# Substitutions in a minibinder against a Lactococcus integrase

The target was a site-specific integrase from Lactococcus, or possibly one domain of it.

Target sequence: MWVANLDLQFALNKVMNYLETHNTRYWLFCEWLYLNGLRYSEAAGMLKKDVIISEDRNFCKVTGALDYAGKKADEIKKINQTKTIASLREVDLNSKAVEIYTKACDLSLNSEYIFSTSTGTPIHISAIDTFLREHKERMGIDKNKKLSSHIFRHTHISKLAELEVPLHIIQRRVGHQNESVTRDIYLHITSRAKDKTKKLLEMI

Starting minibinder sequence: ELDEEFKEFLKKLNIEDNKEALKALEDNFQKYVSGELSFDELYKNMEDFLIKHEPVFDDFMMFLEFKIVDQ

Predicted structure:
């Protein structure tokens, strides 16, 4: 039976609270995923030079992704995206995202990556997802709940849908690969707005 | 129903030419839905394979998180 898992937002708060006090590097990375709606490899491969902070606009350029499949940490490197990312795009940063960027750069001074290990290598997805899985119960999350770093992008889409951001704007922000999952999330979240629409129709 | 929604999801992945990825997705999906695999086991089974096809991995994990009730 297909049932939407609507309690991902409850898990997000527990995960972020735990990470903030137990693993600052992973906390900053997961906040970056959540605030910006990025795929893991897009965020892990983002360089400091990909972020533009100015008086007029703060944004990051999604220009590539890590290639980390079957590789050890010292073999991982950024690939320009024309082959592996759905779309090149610019993602606007809110003030919280700029704060996360600044703190992450302070912890990655010896790396060109925004987010690094203590030795300056990119953070492998298996390291974060293993941490989440092994600490799930300590986070106060039921052992049987699905938990992986993919909840942050899912929650980002859900929050924008709740705020009634137009679907095509959400799709452009999070990338165009497999738009059907994004559309299905949006339609699910916004289905409760039908009663509001009926009331608004009476105003015309 | 579940099989029809999953088949529709697979068509929209735009990976029809990657039969290896499609087989891995289908096999692990069926085992997870049946209860043969826990989520953590499914993740471990698919990690290295789907990371090579990272957009597919991300979309599949989001599909599971959205469409499937926790065990």
């Amino acid at each position: 039976m297909w049932v939407a898992n609507l309690d991902l937002q409850f898990a997000l708060n527990k995960v972020m609270n735990y990470l903030e006090t137990h693993n600052t590097r992973y906390w900053l990375f997961c906040e970056w995923l959540y605030l910006n709606g990025l795929r893991y490899s897009e965020a892990a491969g983002m360089l400091k030079k990909d972020v533009i902070i100015s008086e007029d606009r703060n944004f990051c350029k999604v220009t590539g992704a890590l290639d980390y499949a079957g590789k050890k940490a010292d073999e991982i490197k950024k690939i320009n995206q024309t082959k592996t990312i759905a779309s090149l795009r610019e993602v606007d940063l809110n003030s919280k995202a700029v704060e996360i960027y600044t703190k992450a750069c302070d912890l990655s001074l010896n790396s060109e990556y925004i987010f690094s290990t203590s030795t300056g290598t990119p953070i492998h997805i298996s390291a974060i997802d293993t941490f989440l899985r092994e600490h799930k119960e300590r986070m106060g999350i039921d052992k049987n709940k699905k938990l992986s770093s993919h909840i942050f992008r899912h929650t980002h889409i859900s929050k924008l849908a709740e705020l009634e951001v137009p679907l095509h704007i959400i799709q452009r922000r999070v990338g165009h690969q497999n738009e059907s999952v994004t559309r299905d999330i949006y339609l699910h979240i916004t289905s409760r707005a039908k009663d509001k629409t009926k009331k608004l129709l009476e105003m015309i | 129903e579940l099989d029809e929604e999953f088949k529709e999801f697979l068509k929209k992945l735009n990976i029809e030419d990657n039969k290896e990825a499609l087989k891995a997705l289908e096999d692990n999906f069926q085992k997870y839905v049946s209860g043969e695999l826990s989520f953590d086991e499914l993740y471990k089974n698919m990690e290295d394979f789907l990371i090579k096809h990272e957009p597919v991995f991300d979309d599949f994990m989001m599909f599971l998180e959205f469409k499937i009730v926790d065990q």

Every structure and outcome here reflects how a computational model saw the interface, and none came from a laboratory measurement.

## Trial 1: D59K

We begin in the binder's fourth helix, where D59 formed a salt bridge with the target's R39. The substitution D59K reversed its charge. Predicted binding was far weaker, and the start remained the working design. The variant could not be placed reliably on the target, probably because this site needed the acidic side chain.

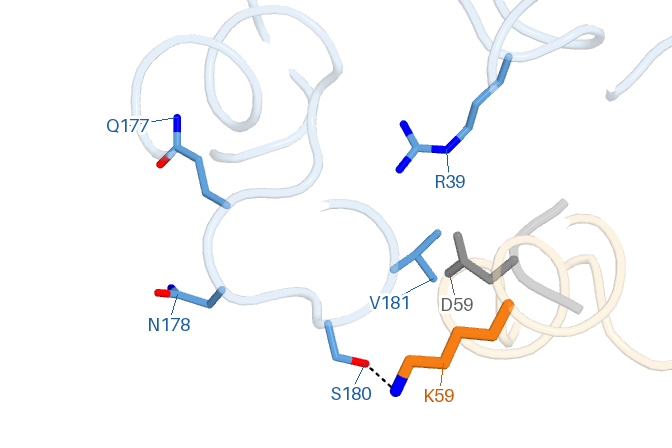
D59K is shown near target R39 and V181, with the old side chain gray, the new one orange and target residues blue. The close-ups each come from a single predicted structure, whose polar contacts are dashed; the discussion ignores those that don't recur across predictions.

## Trial 2: M61T

Two residues along, M61 rested against the target's H150, and M61T shortened it. The calculation strongly disfavored this and gave no dependable complex. Threonine probably could not reach as far as methionine, and its branched shape is also less suited to a helix.

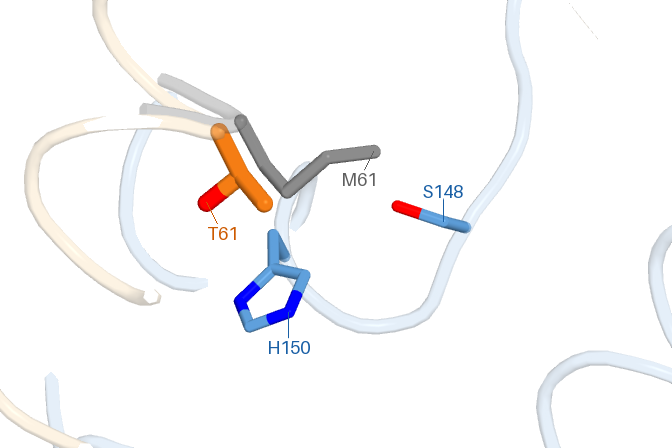
M61T is shown beside target S148 and H150.

## Trial 3: L2F and F63V

Next, L2F enlarged a first-helix residue that lay against the target's W2, while F63V shrank a fourth-helix residue that grazed target V181. The pair was predicted to weaken binding greatly. With the binder's placement uncertain, neither crowding at one site nor lost packing at the other could be singled out.

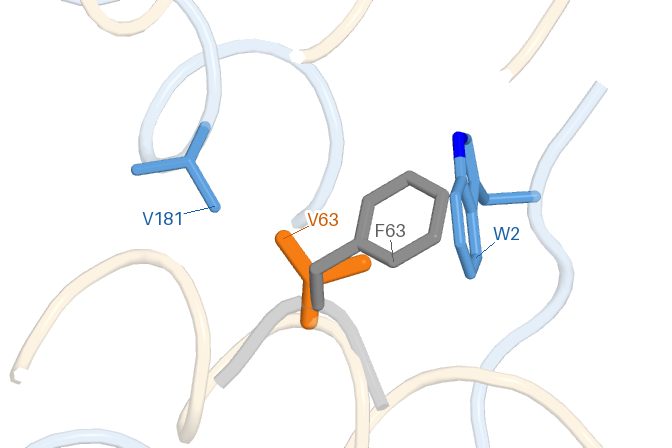
F63V appears with target W2 and V181.

## Trial 4: E47G

In the third helix, E47 only brushed the target's S126, and E47G removed its side chain. Predicted binding was weaker, with no clear bound arrangement. So faint a contact hardly explained the loss, though glycine may have made the helix less stable.

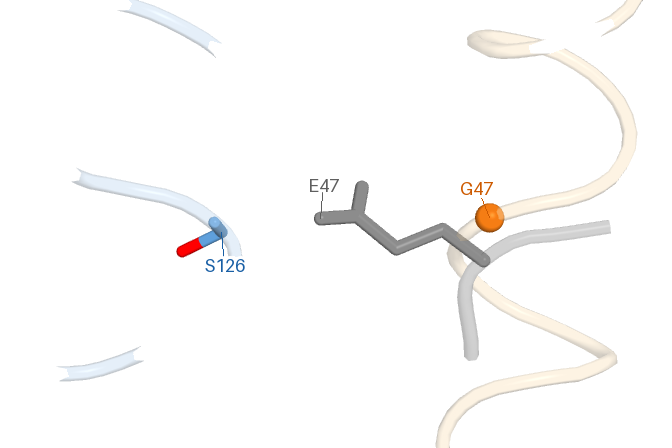
E47G is drawn next to target S126.

## Trial 5: Q30K and Y43F

Still working from the start, this trial combined Q30K, at a second-helix position without lasting target contact, with Y43F in the third helix. Y43 had hydrogen-bonded to target D129 and leaned on both D129 and S148. The calculation favored the pair, which became the working design.

K30 also made no consistent contact. F43 gave up the hydrogen bond but stayed against target D129 and S148 and reached H150. Elsewhere, binder E54 gained a hydrogen bond to the backbone of target Y40, and binder D58 gained one to target H154, while binder M62 and E65 lost some contacts. Removing the hydroxyl may have let the ring settle better, although neither substitution was tested alone.

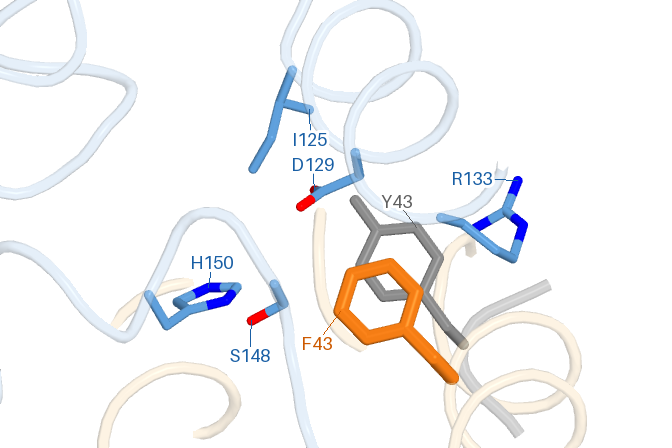
Y43F is shown among target D129, S148 and H150.

## Trial 6: Y32W and D58I

Y32W enlarged a second-helix ring that touched target K146. D58I put a hydrocarbon side chain in the fourth helix, where aspartate had made a salt bridge with target R153 and hydrogen bonds with H154. Predicted binding was much weaker than for the new working design, and no trustworthy complex emerged. Leaving those polar target residues without a partner was a plausible cause, but the tryptophan could also have contributed.

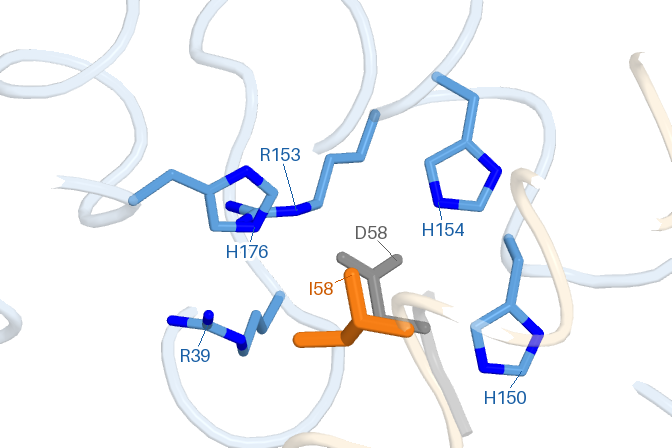
D58I is overlaid on the earlier design's pose, near target R39, R153 and H154.

## Trial 7: F43E and E65Y

Here F43E put an acid in place of the ring lying against target D129, S148 and H150. E65Y did the opposite in the fourth helix, replacing a glutamate hydrogen-bonded to target H154. The combination was heavily disfavored by the calculation.

The binder shifted. E43 formed a salt bridge with target R133 but sat near the like charge of D129, and no longer touched S148 or H150. Y65 lay against target K146, I151 and H154 and hydrogen-bonded to the backbone of S148. Notice that there were new contacts here, which apparently failed to repay the repulsion and the lost interactions.

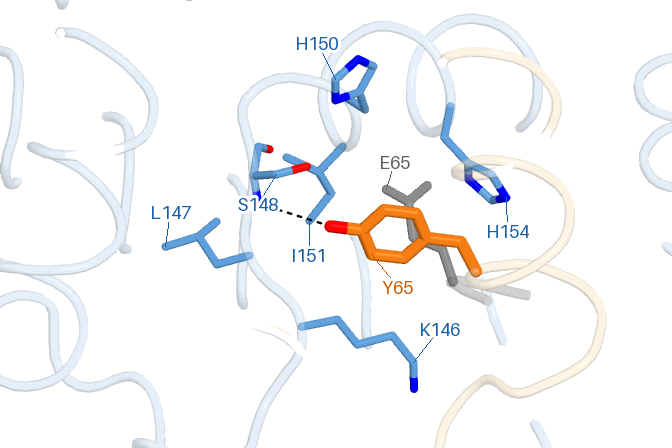
E65Y is shown with target K146, S148, I151 and H154.

## Trial 8: E65Y

E65Y was then tried alone, again replacing the partner of target H154, with binder F43 intact. It too was predicted to weaken binding sharply, this time leaving the binder's position unresolved. The tyrosine was therefore enough to do harm, perhaps because a bulky ring could not reproduce the carboxylate's hydrogen bond.

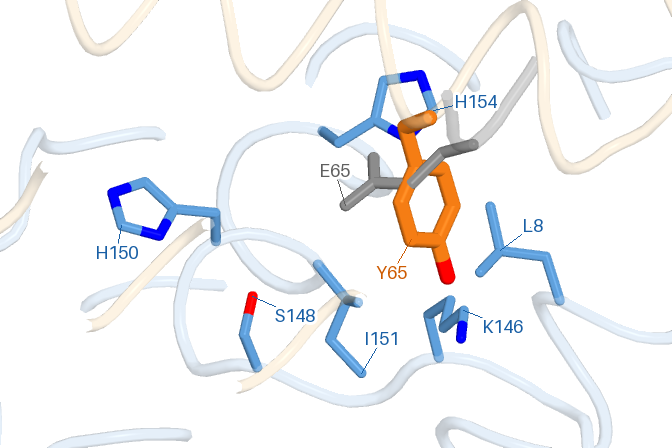
E65Y appears among target H150, I151 and H154.

## Trial 9: F9V and E47N

F9V trimmed a first-helix ring that rested on target V181. E47N neutralized a glutamate that by then lay near the like-charged target D129. The calculation strongly disfavored the variant and could not settle its placement. Any relief from repulsion was presumably outweighed by lost packing, by asparagine's poor fit to a helix, or by both.

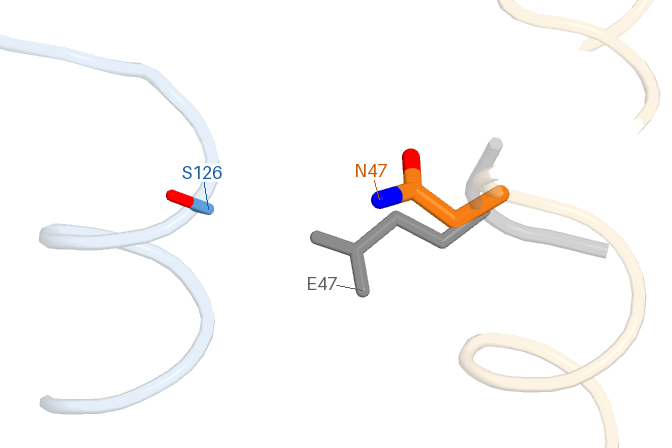
E47N is laid onto the earlier design's pose beside target S126.

## Trial 10: F43V and I68A

F43V removed the ring touching target D129, S148 and H150. I68A shortened a residue in the binder's tail loop whose backbone hydrogen-bonded to target K146. Predicted binding fell steeply, and no new contacts could be assigned. Since alanine can still make a backbone hydrogen bond, suspicion fell more on the missing ring, though the trial did not separate the two.

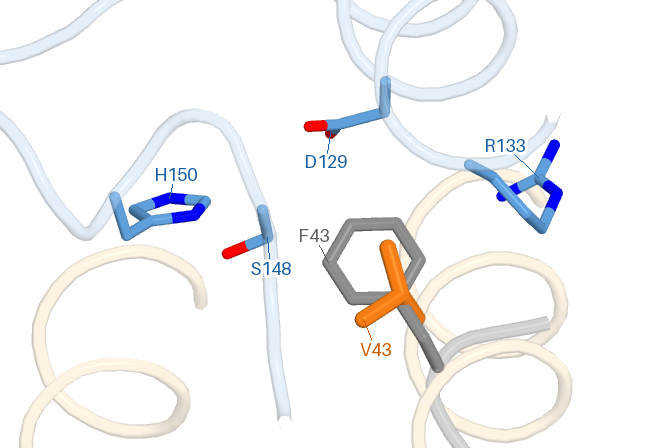
F43V is drawn with target D129, R133, S148 and H150.

## Trial 11: E65Q and F66Q

Two fourth-helix neighbors became glutamine through E65Q and F66Q. E65 had hydrogen-bonded to target H154, and F66 had nestled against target L8 and I185. The result was far weaker predicted binding, without a reliable docked structure. Glutamine offers neither glutamate's charge nor phenylalanine's broad nonpolar face, and either loss might have mattered.

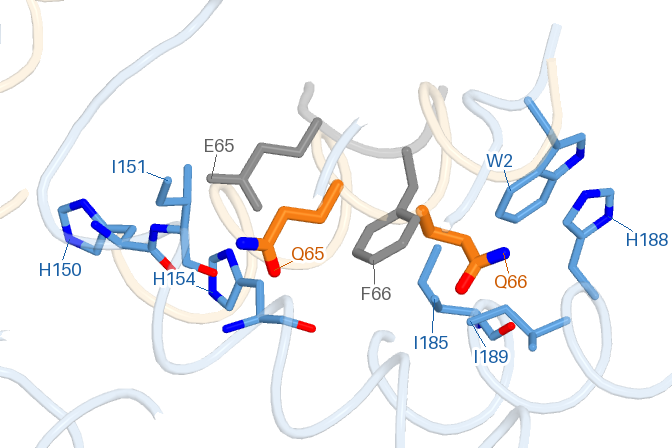
E65Q and F66Q are superimposed on the earlier design's pose, near target W2, H154 and I185.

## Trial 12: K67F and V69P

At the end of the fourth helix, K67F replaced a lysine that lay along target W2. In the loop beyond, V69P replaced a valine that scarcely reached target K146. Together they were predicted to strengthen binding, and both entered the working design.

F67 touched target W2, D184 and I185, P69 settled against target M1 and V3, and binder E5 also met target M1. The ring offered extra packing, while proline may have steadied the tail beside the start of the target chain. This trial alone could not divide the credit.

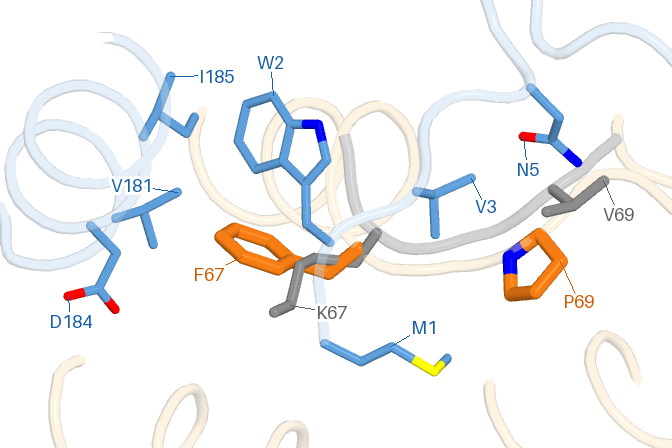
K67F and V69P are shown with target M1, W2, V3, D184 and I185.

## Trial 13: F39V and F67L

F39V shrank a third-helix ring lying across the target's K146, L147 and S148 loop. F67L replaced the newly added ring against target W2, D184 and I185. The calculation disfavored this pair by a wide margin and left the bound geometry uncertain. Valine may have been too short to cover that loop, although the leucine's share was unknown.

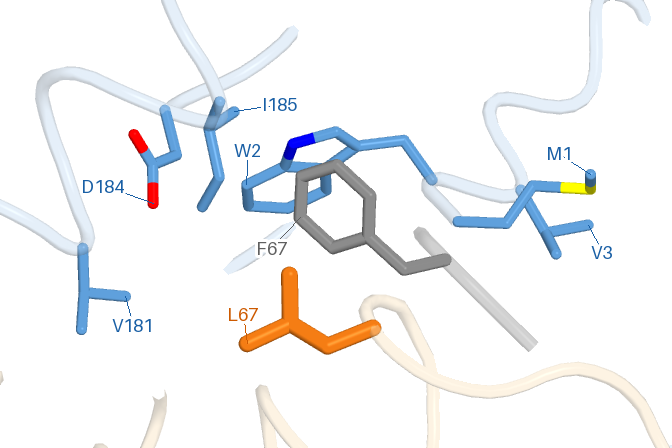
F67L appears beside target W2, D184 and I185.

## Trial 14: D59A

We return to binder D59, which in this working design pressed against the like-charged target E179. D59A removed its charge. Predicted binding was far weaker, with no well-defined complex. The contacts did not explain that, since easing repulsion should have helped. As lysine had also fared badly, the aspartate probably had some other role, perhaps through the attraction to target R39 seen at the start.

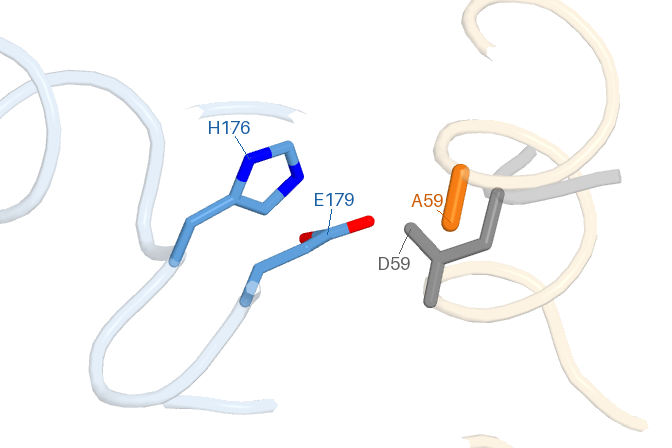
D59A is placed on the earlier design's pose next to target H176 and E179.

## Trial 15: F67K

F67K restored the original lysine where phenylalanine had touched target W2, D184 and I185, leaving binder P69 in place. Predicted binding was stronger, and this became the working design.

K67 kept only the contact with target W2. Its long side chain may have served well enough against that ring, with a charged tip better suited to nearby solvent. The design now differed from the one kept in trial 5 only by V69P, so the gain over that design belonged to the proline.

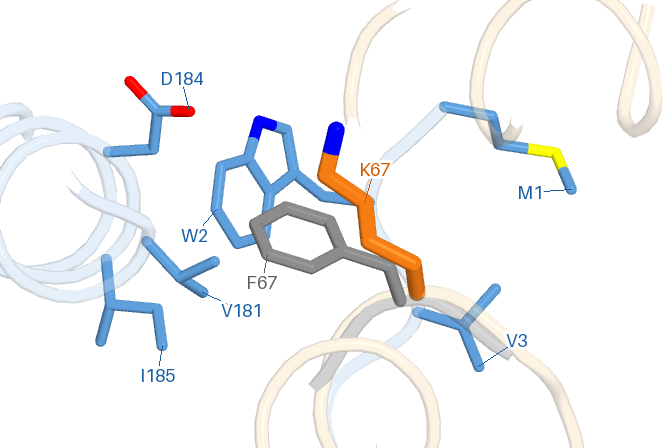
F67K is drawn near target W2, D184 and I185.

## Trial 16: L50S and M62L

L50S put a small polar residue in the third helix, where leucine had touched target I125. M62L reshaped a fourth-helix side chain lying among target H154, I157, V181 and I185. Predicted binding was essentially unchanged, and the pair was not carried forward.

S50 made no regular target contact. L62 lost target I157 but kept the rest, and binder D58 gained a hydrogen bond to target H150. Leucine seemed an adequate nonpolar stand-in and the L50 contact dispensable, though opposing effects could have cancelled.

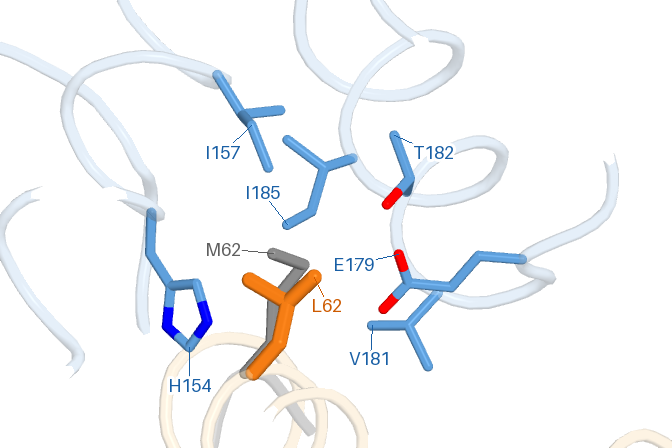
M62L is shown among target H154, I157, V181 and I185.

## Trial 17: L64K and F66D

In the fourth helix, L64K placed a positive charge where leucine had rested on target K146. F66D placed a negative one where phenylalanine had touched target W2 and I185 and made a backbone hydrogen bond with V3. The pair was predicted to weaken binding severely, and the binder had no convincing position. Repulsion between lysines and an acid facing a nonpolar surface were both plausible causes.

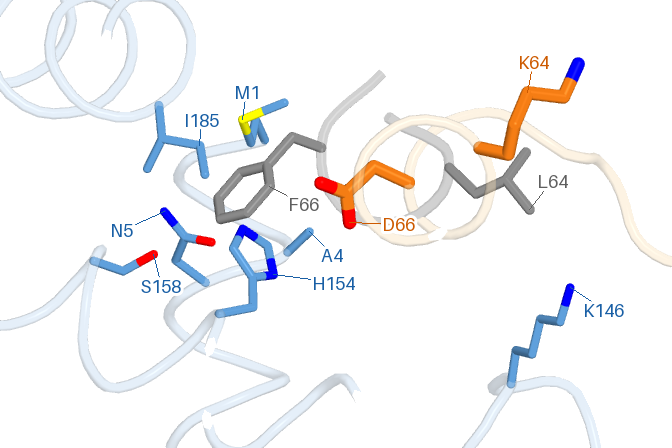
F66D and L64K appear with target K146, H154 and I185.

## The final design and what the target wants

The best design overall was the one from trial 15, carrying Q30K, Y43F and V69P. Its interface was modelled with confidence, and its predicted binding was far stronger than that of the start.

Final sequence: ELDEEFKEFLKKLNIEDNKEALKALEDNFKKYVSGELSFDELFKNMEDFLIKHEPVFDDFMMFLEFKIPDQ

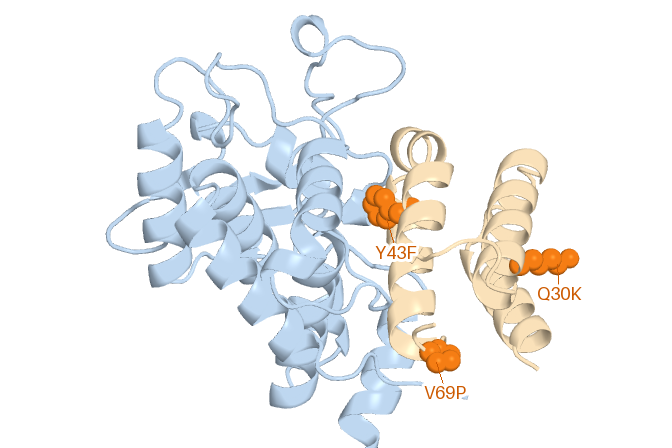
The whole final complex is shown with the target pale blue, the binder pale orange and side chains that differ from the start as orange spheres.

So what should we take away? The predictions favored an interface carried by the binder's third and fourth helices and its tail. They favored phenylalanine at binder position 39 against the target's K146 to S148 loop, at 43 beside target H150, at 66 against target W2 and I185, and at 9 against target V181, although all that evidence came from paired substitutions. Binder position 61 preferred methionine to threonine, while 62 appeared to accept methionine or leucine.

Alongside this packing, the calculations favored acidic binder residues: D58 facing target R153 and H154, E65 facing H154, and D59, whose role was less clear. Binder E47, which ended in a salt bridge with target R133, was also worth keeping. Binder D40 paired with target K136, and binder D70 with target K145 and K146, but neither was varied. Near the start of the target chain, the preferred binder residues were lysine at 67 and proline at 69.

The predictions argued against shrinking the rings at 9, 39, 43 and 66 or making them polar, removing the fourth helix's tested acids, and putting glycine at 47. They also argued against choosing a residue merely because it touched more of the target, since tyrosine at 65 and phenylalanine at 67 each did so and were still disfavored.